Designing a nanobody against the bacterial Pathogenicity locus protein

The target is the bacterial protein Pathogenicity locus, or possibly one domain of it: MPFSKEEKEALIELKGVGPTVIKRFEEIGIHSLEELKQYNAEDIAETVASMLNTTCWKNSPQAKSAINAAISLAKK

The starting nanobody, numbered sequentially along its chain, is: QVQLVESGGGVVQPGRSLRLSCAASGFTFSDYVMGWYRQAPGKQRELVARIFRTDRIKNYADSVKGRFTISRDNSKNTMYLQMNSLKPEDTAVYYCAAESWEGTTLVVDHWGQGTQVTVSS

Here is the predicted structure of the unmutated complex.
Amino acid sequence: MPFSKEEKEALIELKGVGPTVIKRFEEIGIHSLEELKQYNAEDIAETVASMLNTTCWKNSPQAKSAINAAISLAKK
Amino acid sequence: QVQLVESGGGVVQPGRSLRLSCAASGFTFSDYVMGWYRQAPGKQRELVARIFRTDRIKNYADSVKGRFTISRDNSKNTMYLQMNSLKPEDTAVYYCAAESWEGTTLVVDHWGQGTQVTVSS
Repeated sequence: MPFSKEEKEALIELKGVGPTVIKRFEEIGIHSLEELKQYNAEDIAETVASMLNTTCWKNSPQAKSAINAAISLAKK
Repeated sequence: QVQLVESGGGVVQPGRSLRLSCAASGFTFSDYVMGWYRQAPGKQRELVARIFRTDRIKNYADSVKGRFTISRDNSKNTMYLQMNSLKPEDTAVYYCAAESWEGTTLVVDHWGQGTQVTVSS
């Protein structure tokens, strides 16, 4: 079950959060802001890196910053 | 030889708790996403809970959220399912699964033999 249209619209306004970042959340089973708010960016980045078989997300300040912005939105 | 051995199933009354264990051998446990699936009579096997290689990212079926907790101990090659507030609709054979990524989709590489959980008054 994907993020709602309203949730996607709120997320894509965040710096560094585009359709690809949202897709990565959904691929690791995070489908709502309520689910997202319970995690930290490091765990998400590591899980996405494992899925993509790369260290790019794990080592990317830009990816972590985008994930943190998304989590902050979810906590509002 | 790969083995996933479930234990902890049984017959309990509604509202009670059970804890399932899945002991793994024959593969690198810490490399896998682990999951619990269940199959009730006449139904298809369904995902109940999933835990990623870190023990902090978890997925749950809507029907078990707030009642079940998945966990893993990589040092013991063991995954657990704490099942609280059990209901008759939780009656099923519960299977341990070891999953790996195929592209961005998780696929089950190894299944356990299953353990029966029966919730009846």

All structures here are model-generated, and effects on binding are predicted from them rather than measured.

1. Ile57Arg with Trp101Leu ranks far worse than the starting design, which remains the parent sequence. In the parent, the binder's Ile57, in the CDR2 loop, rests against target Tyr39, Asp43 and Ile44, while its Trp101, in CDR3, covers target Ile28 and Met51. The model cannot place the variant reliably. A charge in a largely nonpolar contact and the loss of a broad ring are both plausible causes.

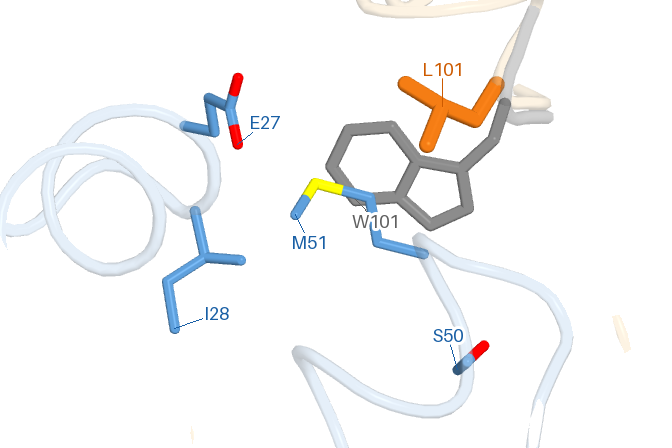
Trp101Leu overlaid on the parent's pose near target Glu27, Ile28, Ser50 and Met51, with the old side chain gray, the new one orange and target residues blue. Each close-up shows one of several predicted models, with close polar atoms joined by dashes; the description keeps to bonds found in a majority of the models.

2. Lys58Trp with Trp101Tyr is predicted to be severely damaging, and no dependable binding geometry emerges. The binder's Lys58 originally makes a backbone hydrogen bond to target Tyr39, which a new side chain need not break. Suspicion therefore leans toward tyrosine covering target Ile28 and Met51 less fully than tryptophan, although bulk at position 58 could also interfere.

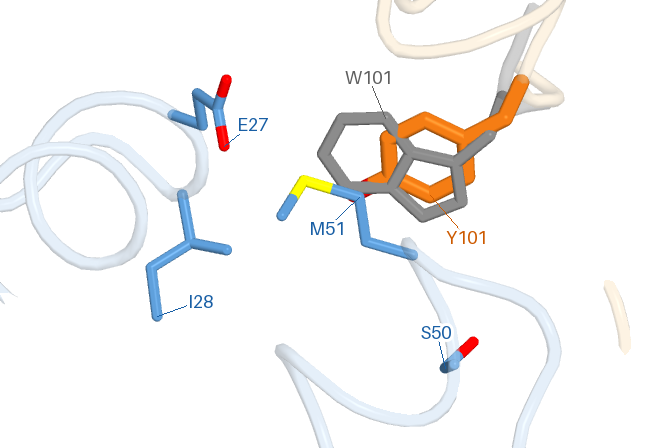
Trp101Tyr overlaid on the parent's pose, beside target Glu27, Ile28, Ser50 and Met51.

3. Ile57Phe with Gly103Met is much less likely to bind, by the model, which finds no convincing complex. A rigid phenyl ring may fit poorly where isoleucine meets target Tyr39 and Ile44. The binder's Gly103 only grazes target Met51, but glycine can allow loop shapes that other residues resist.

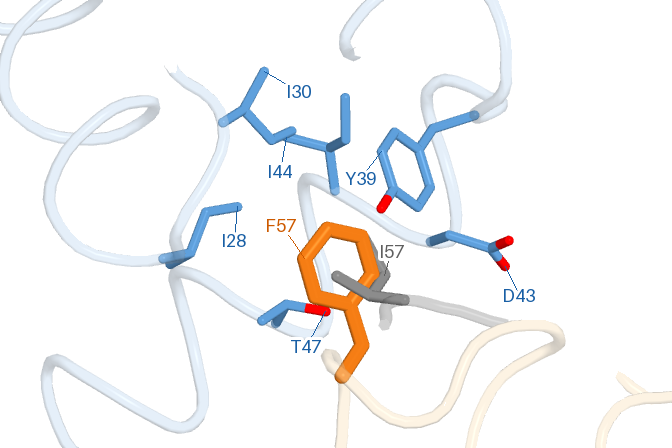
Ile57Phe among target Ile28, Ile30, Tyr39, Asp43, Ile44 and Thr47.

4. Thr54Pro with Arg56His underperforms in silico. Binder position 54 trades contact with target Glu46 for Asp43 and Thr47. Histidine still lies against target Asp43, but a hydrogen bond replaces arginine's salt bridge, probably a poorer match for an acidic partner. Elsewhere, binder Ile57 loses contact with target Asp43, and binder Asn59 loses its hydrogen bond to the target's Ile28 backbone, suggesting that the disturbance spreads along CDR2.

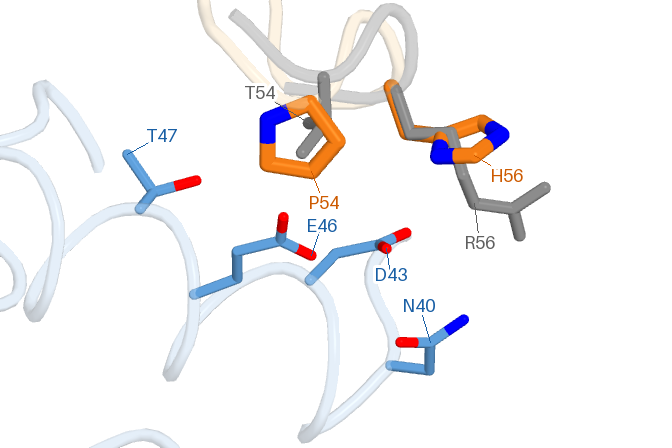
Thr54Pro and Arg56His with target Asn40, Asp43, Glu46 and Thr47.

5. Phe52His with Arg53Asn is predicted to be tolerated, ranking about level with the parent sequence, which is retained. Histidine preserves the ring's packing against target Ile28 and Thr47 and adds a hydrogen bond to the Ile28 backbone. Asparagine merely brushes target Ser50, to which arginine forms a hydrogen bond. The gain and the loss may offset each other.

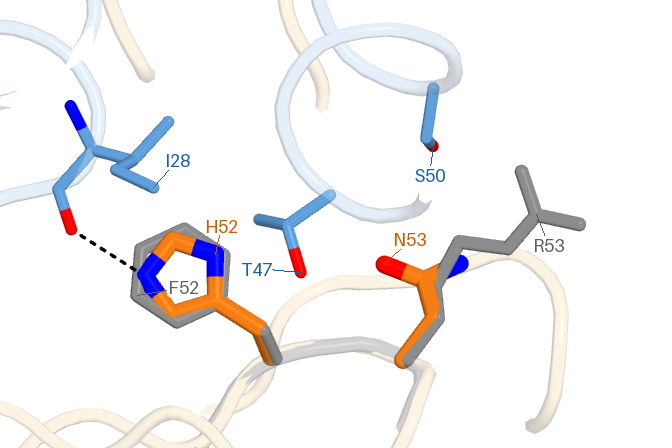
Phe52His and Arg53Asn beside target Ile28, Thr47 and Ser50.

6. Arg56Val with Lys58Tyr ranks far below the parent sequence, and its position on the target is uncertain. Valine is short and uncharged, so it cannot reproduce the salt bridge to target Asp43. That is a reasonable explanation, though an aromatic ring at binder position 58 might also disturb the backbone bond to target Tyr39.

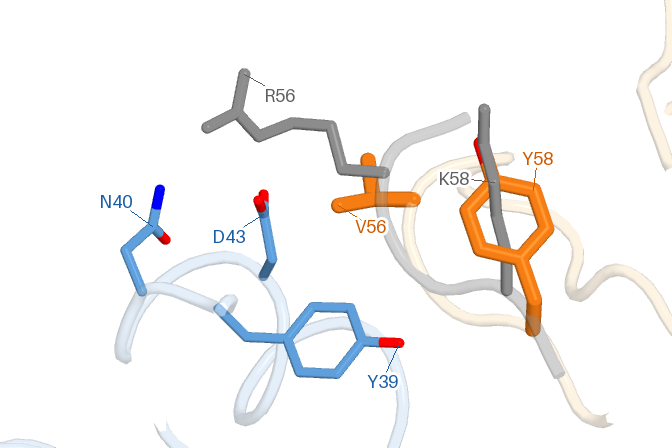
Arg56Val and Lys58Tyr near target Tyr39, Asn40 and Asp43.

7. Thr54Arg with Arg56Tyr is predicted to be highly damaging, leaving no trustworthy interface to inspect. Arginine at binder position 54 might seem a good partner for target Glu46, which threonine touches, but the variant also gives up the charge that pairs with target Asp43. Moving a positive charge along the loop apparently does not preserve its role.

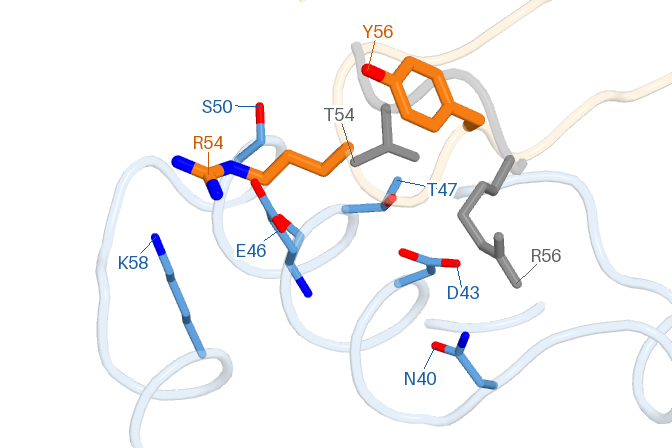
Thr54Arg and Arg56Tyr overlaid on the parent's pose, near target Asn40, Asp43, Glu46, Thr47 and Ser50.

8. Phe52Tyr with Arg56Tyr underperforms by a wide margin in silico, with no settled placement. The salt bridge to target Asp43 is again impossible, and the added hydroxyl at binder position 52 may crowd target Ile28 or Thr47. Repeated setbacks on replacing binder Arg56 suggest that it matters, although each involves a second substitution.

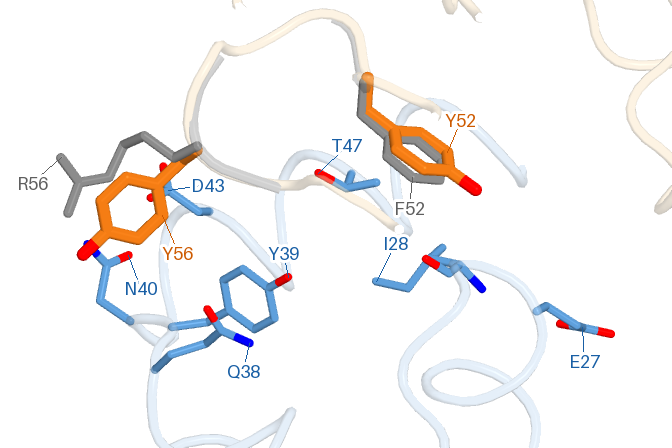
Phe52Tyr and Arg56Tyr overlaid on the parent's pose, with target residues including Ile28, Tyr39, Asp43 and Thr47.

9. Arg53Tyr with Gly103Pro makes binding far less likely, by the model. The variant removes the arginine that bonds to target Ser50 and puts the most constrained residue in place of the most flexible one near target Met51. Proline may distort CDR3, but the modelled complex is too uncertain to show this.

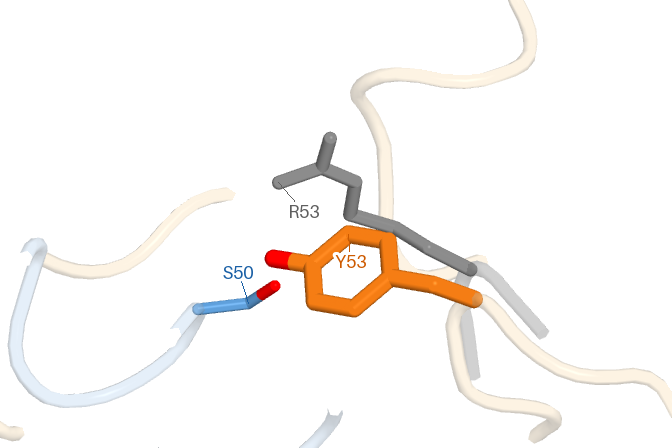
Arg53Tyr next to target Ser50.

10. Thr54Asn with Thr104Tyr outperforms the parent sequence in silico, and both substitutions are carried forward. Where binder Thr54 simply touches target Glu46, asparagine hydrogen-bonds to Asp43 and Glu46, its amide being a natural donor for carboxylates. Tyrosine at binder position 104 gives up a hydrogen bond to target Glu27, but keeps the packing against Glu27 and Met51 and extends it to Arg24 and Leu52. The new polar bonds, the wider coverage or both may account for the gain.

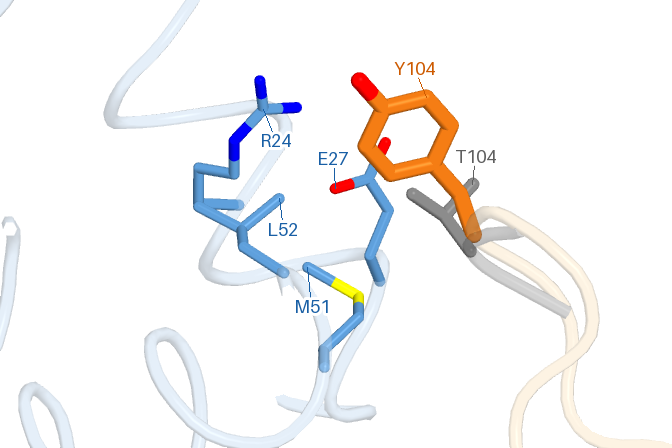
Thr104Tyr with target Arg24, Glu27, Met51 and Leu52.

11. Asn59Ser with Trp101Tyr ranks far worse than the new parent sequence and yields no credible complex. Binder Asn59 hydrogen-bonds to the target backbone at Ile28 and Gly29, and serine may be too short to do likewise. As in variant 2, tyrosine also offers less ring surface to target Ile28 and Met51.

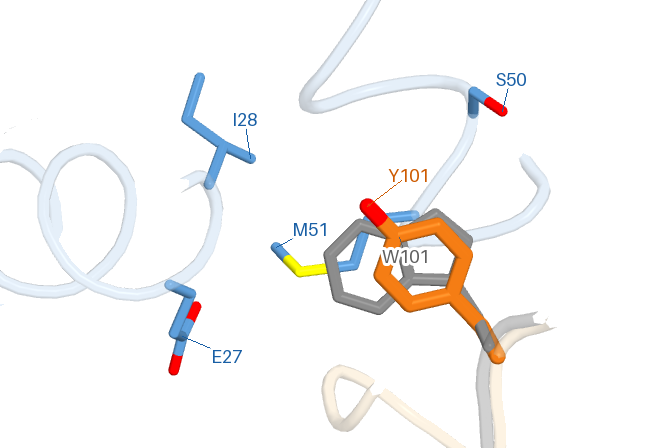
Trp101Tyr overlaid on the parent's pose, near target Glu27, Ile28, Ser50 and Met51.

12. Asn54Tyr with Ile57Met is predicted to do substantial damage. Tyrosine removes the compact amide that engages target Asp43 and Glu46. Methionine remains hydrophobic, but lacks isoleucine's branched shape against target Tyr39 and Ile44. Either could spoil the fit, and the model offers no reliable arrangement to distinguish them.

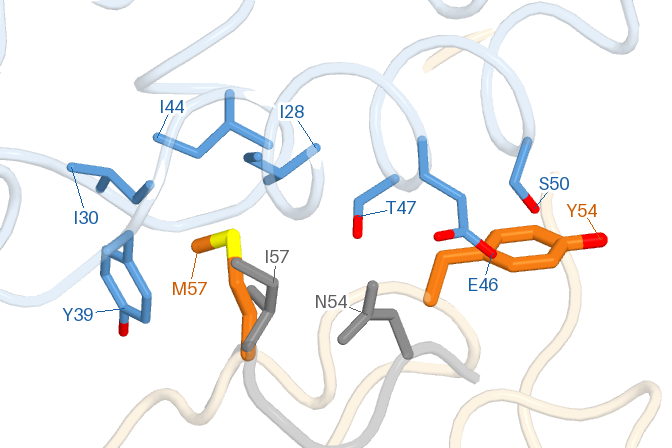
Asn54Tyr and Ile57Met overlaid on the parent's pose, with target residues including Tyr39, Ile44, Glu46 and Thr47.

13. Gly103Val with Tyr104Asp falls far behind in silico, and the model cannot settle on how it sits. Aspartate replaces a ring lying on target Met51 and Leu52 and would bring a negative charge near target Glu27, both probably unfavorable. Valine may additionally restrict the loop where glycine allows it to bend.

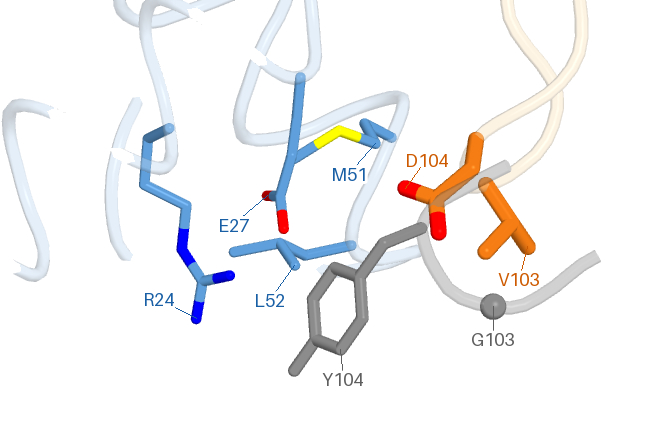
Gly103Val and Tyr104Asp near target Arg24, Glu27, Met51 and Leu52.

14. Phe52Ile with Trp101Leu is far less likely to bind, by the model, and has no well-defined interface. In the parent sequence, both aromatic side chains meet target Ile28, one from CDR2 and one from CDR3. Their replacements are still nonpolar, which suggests that size or flatness matters at one or both positions.

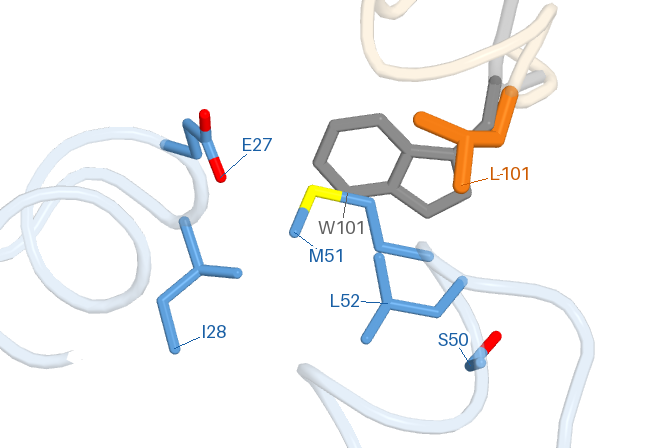
Trp101Leu overlaid on the parent's pose, beside target Glu27, Ile28, Ser50, Met51 and Leu52.

15. Phe52His with Tyr104Thr ranks much worse, without a dependable placement. Returning to threonine presumably forfeits tyrosine's reach to target Arg24 and Leu52. However, binder His52 and Thr104 coexist in the tolerated variant 5, so the contacts do not explain a drop this large.

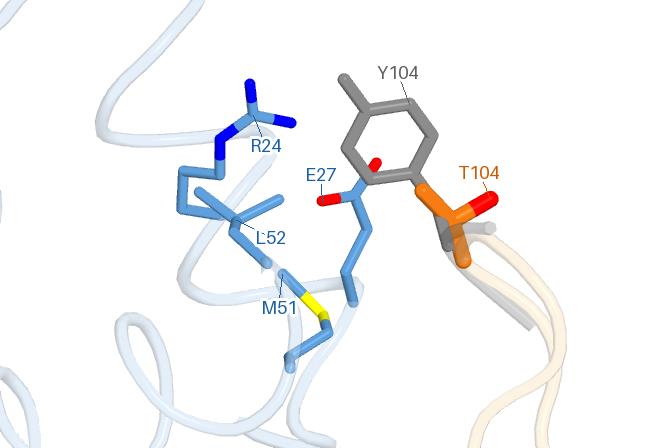
Tyr104Thr with target Arg24, Glu27, Met51 and Leu52.

16. Arg53Pro with Asn54Thr is predicted to be damaging. Proline loses the hydrogen bond to target Ser50 and makes no consistent contact of its own. Threonine only skims target Asp43, Glu46 and Thr47, without asparagine's hydrogen bonds. Binder Ile57 gains contact with target Thr47, apparently too little to compensate.

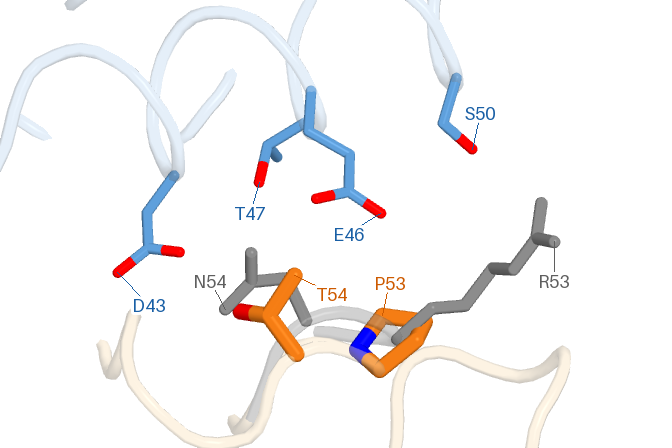
Arg53Pro and Asn54Thr near target Asp43, Glu46, Thr47 and Ser50.

17. Phe52His with Arg53Thr is predicted to be advantageous, and both substitutions join the parent sequence. Histidine again adds a hydrogen bond to the target's Ile28 backbone while staying against Ile28 and Thr47, and threonine makes only glancing contact with target Ser50. Binder Ile57 also reaches target Thr47, although the binder's framework Asp62 comes near the like-charged target Glu35. The contrast with variant 5 could reflect the different residue at binder position 53 or the presence of binder Asn54 and Tyr104.

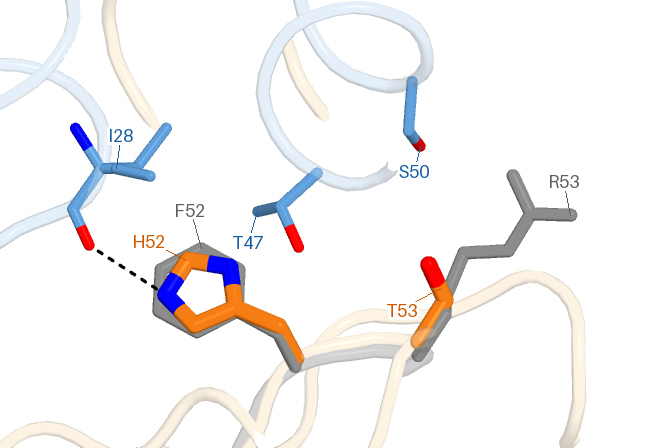
Phe52His and Arg53Thr beside target Ile28, Thr47 and Ser50.

18. Asn54Thr with Tyr104Thr ranks worse than the updated parent sequence. Binder position 54 exchanges its hydrogen bonds to target Asp43 and Glu46 for one to Thr47. Position 104 regains its bond to target Glu27 but loses Arg24 and Leu52. Binder Ile57 also leaves target Thr47, while binder Asp62 is no longer close to target Glu35. This reversal supports the value of the pair from variant 10, without separating its members.

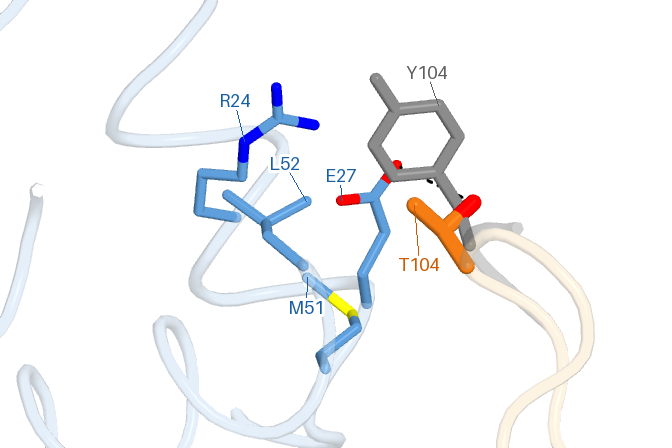
Tyr104Thr among target Arg24, Glu27, Met51 and Leu52.

19. Thr53Val with Trp101Phe underperforms severely in silico. Valine loses what is only a marginal contact with target Ser50. Phenylalanine keeps contact with target Met51 but no longer spans to Ile28. The smaller ring seems the likelier cause, consistent with every other replacement of binder Trp101, although valine may contribute.

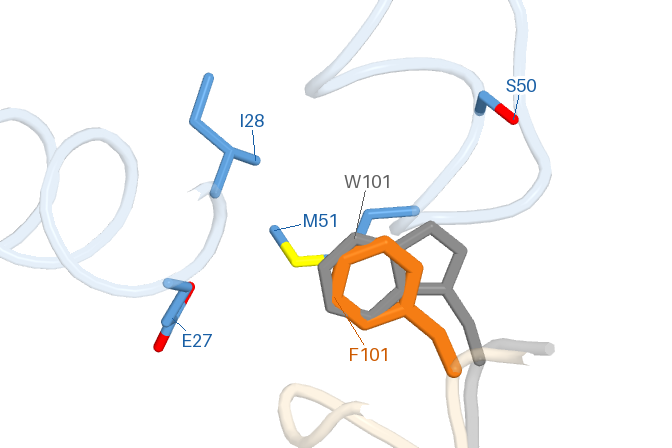
Trp101Phe with target Glu27, Ile28, Ser50 and Met51.

The best design overall is variant 17, which carries Phe52His, Arg53Thr, Thr54Asn and Thr104Tyr. It ranks far better than the starting nanobody, and its interface is predicted with confidence.

Its sequence is: QVQLVESGGGVVQPGRSLRLSCAASGFTFSDYVMGWYRQAPGKQRELVARIHTNDRIKNYADSVKGRFTISRDNSKNTMYLQMNSLKPEDTAVYYCAAESWEGYTLVVDHWGQGTQVTVSS

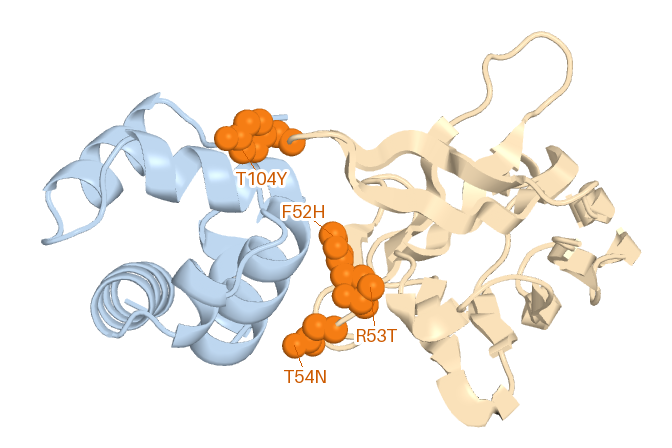
The whole final complex, with the target pale blue, the binder pale orange and the side chains that differ from the start as orange spheres.

Against this target, the predictions favor broad rings over the patch around Ile28, Met51 and Leu52. Binder Trp101 spans target Ile28 and Met51, and binder Tyr104 covers target Arg24, Glu27, Met51 and Leu52. At binder position 52, phenylalanine or histidine fits against target Ile28 and Thr47, with histidine adding a backbone hydrogen bond whose benefit seems to depend on the surrounding sequence. A branched hydrophobic residue, binder Ile57, sits against target Tyr39, Asp43, Ile44 and Thr47.

For the target's acidic helix face, the predictions favor a compact donor and a well-placed positive charge: binder Asn54 bonds to target Asp43 and Glu46, and binder Arg56 forms a salt bridge with Asp43. The best design also keeps the hydrogen bonds from binder Lys58 and Asn59, and the salt bridge from its framework Lys65 to target Glu35. The bond from binder position 53 to target Ser50 appears dispensable.

The predictions argue against shrinking binder Trp101 or Tyr104, removing the charge of Arg56, reshaping Ile57 or replacing the flexible Gly103. Because every variant changes two residues, these preferences are inferred from recurring patterns, with the most repeated support for keeping Trp101 and Arg56.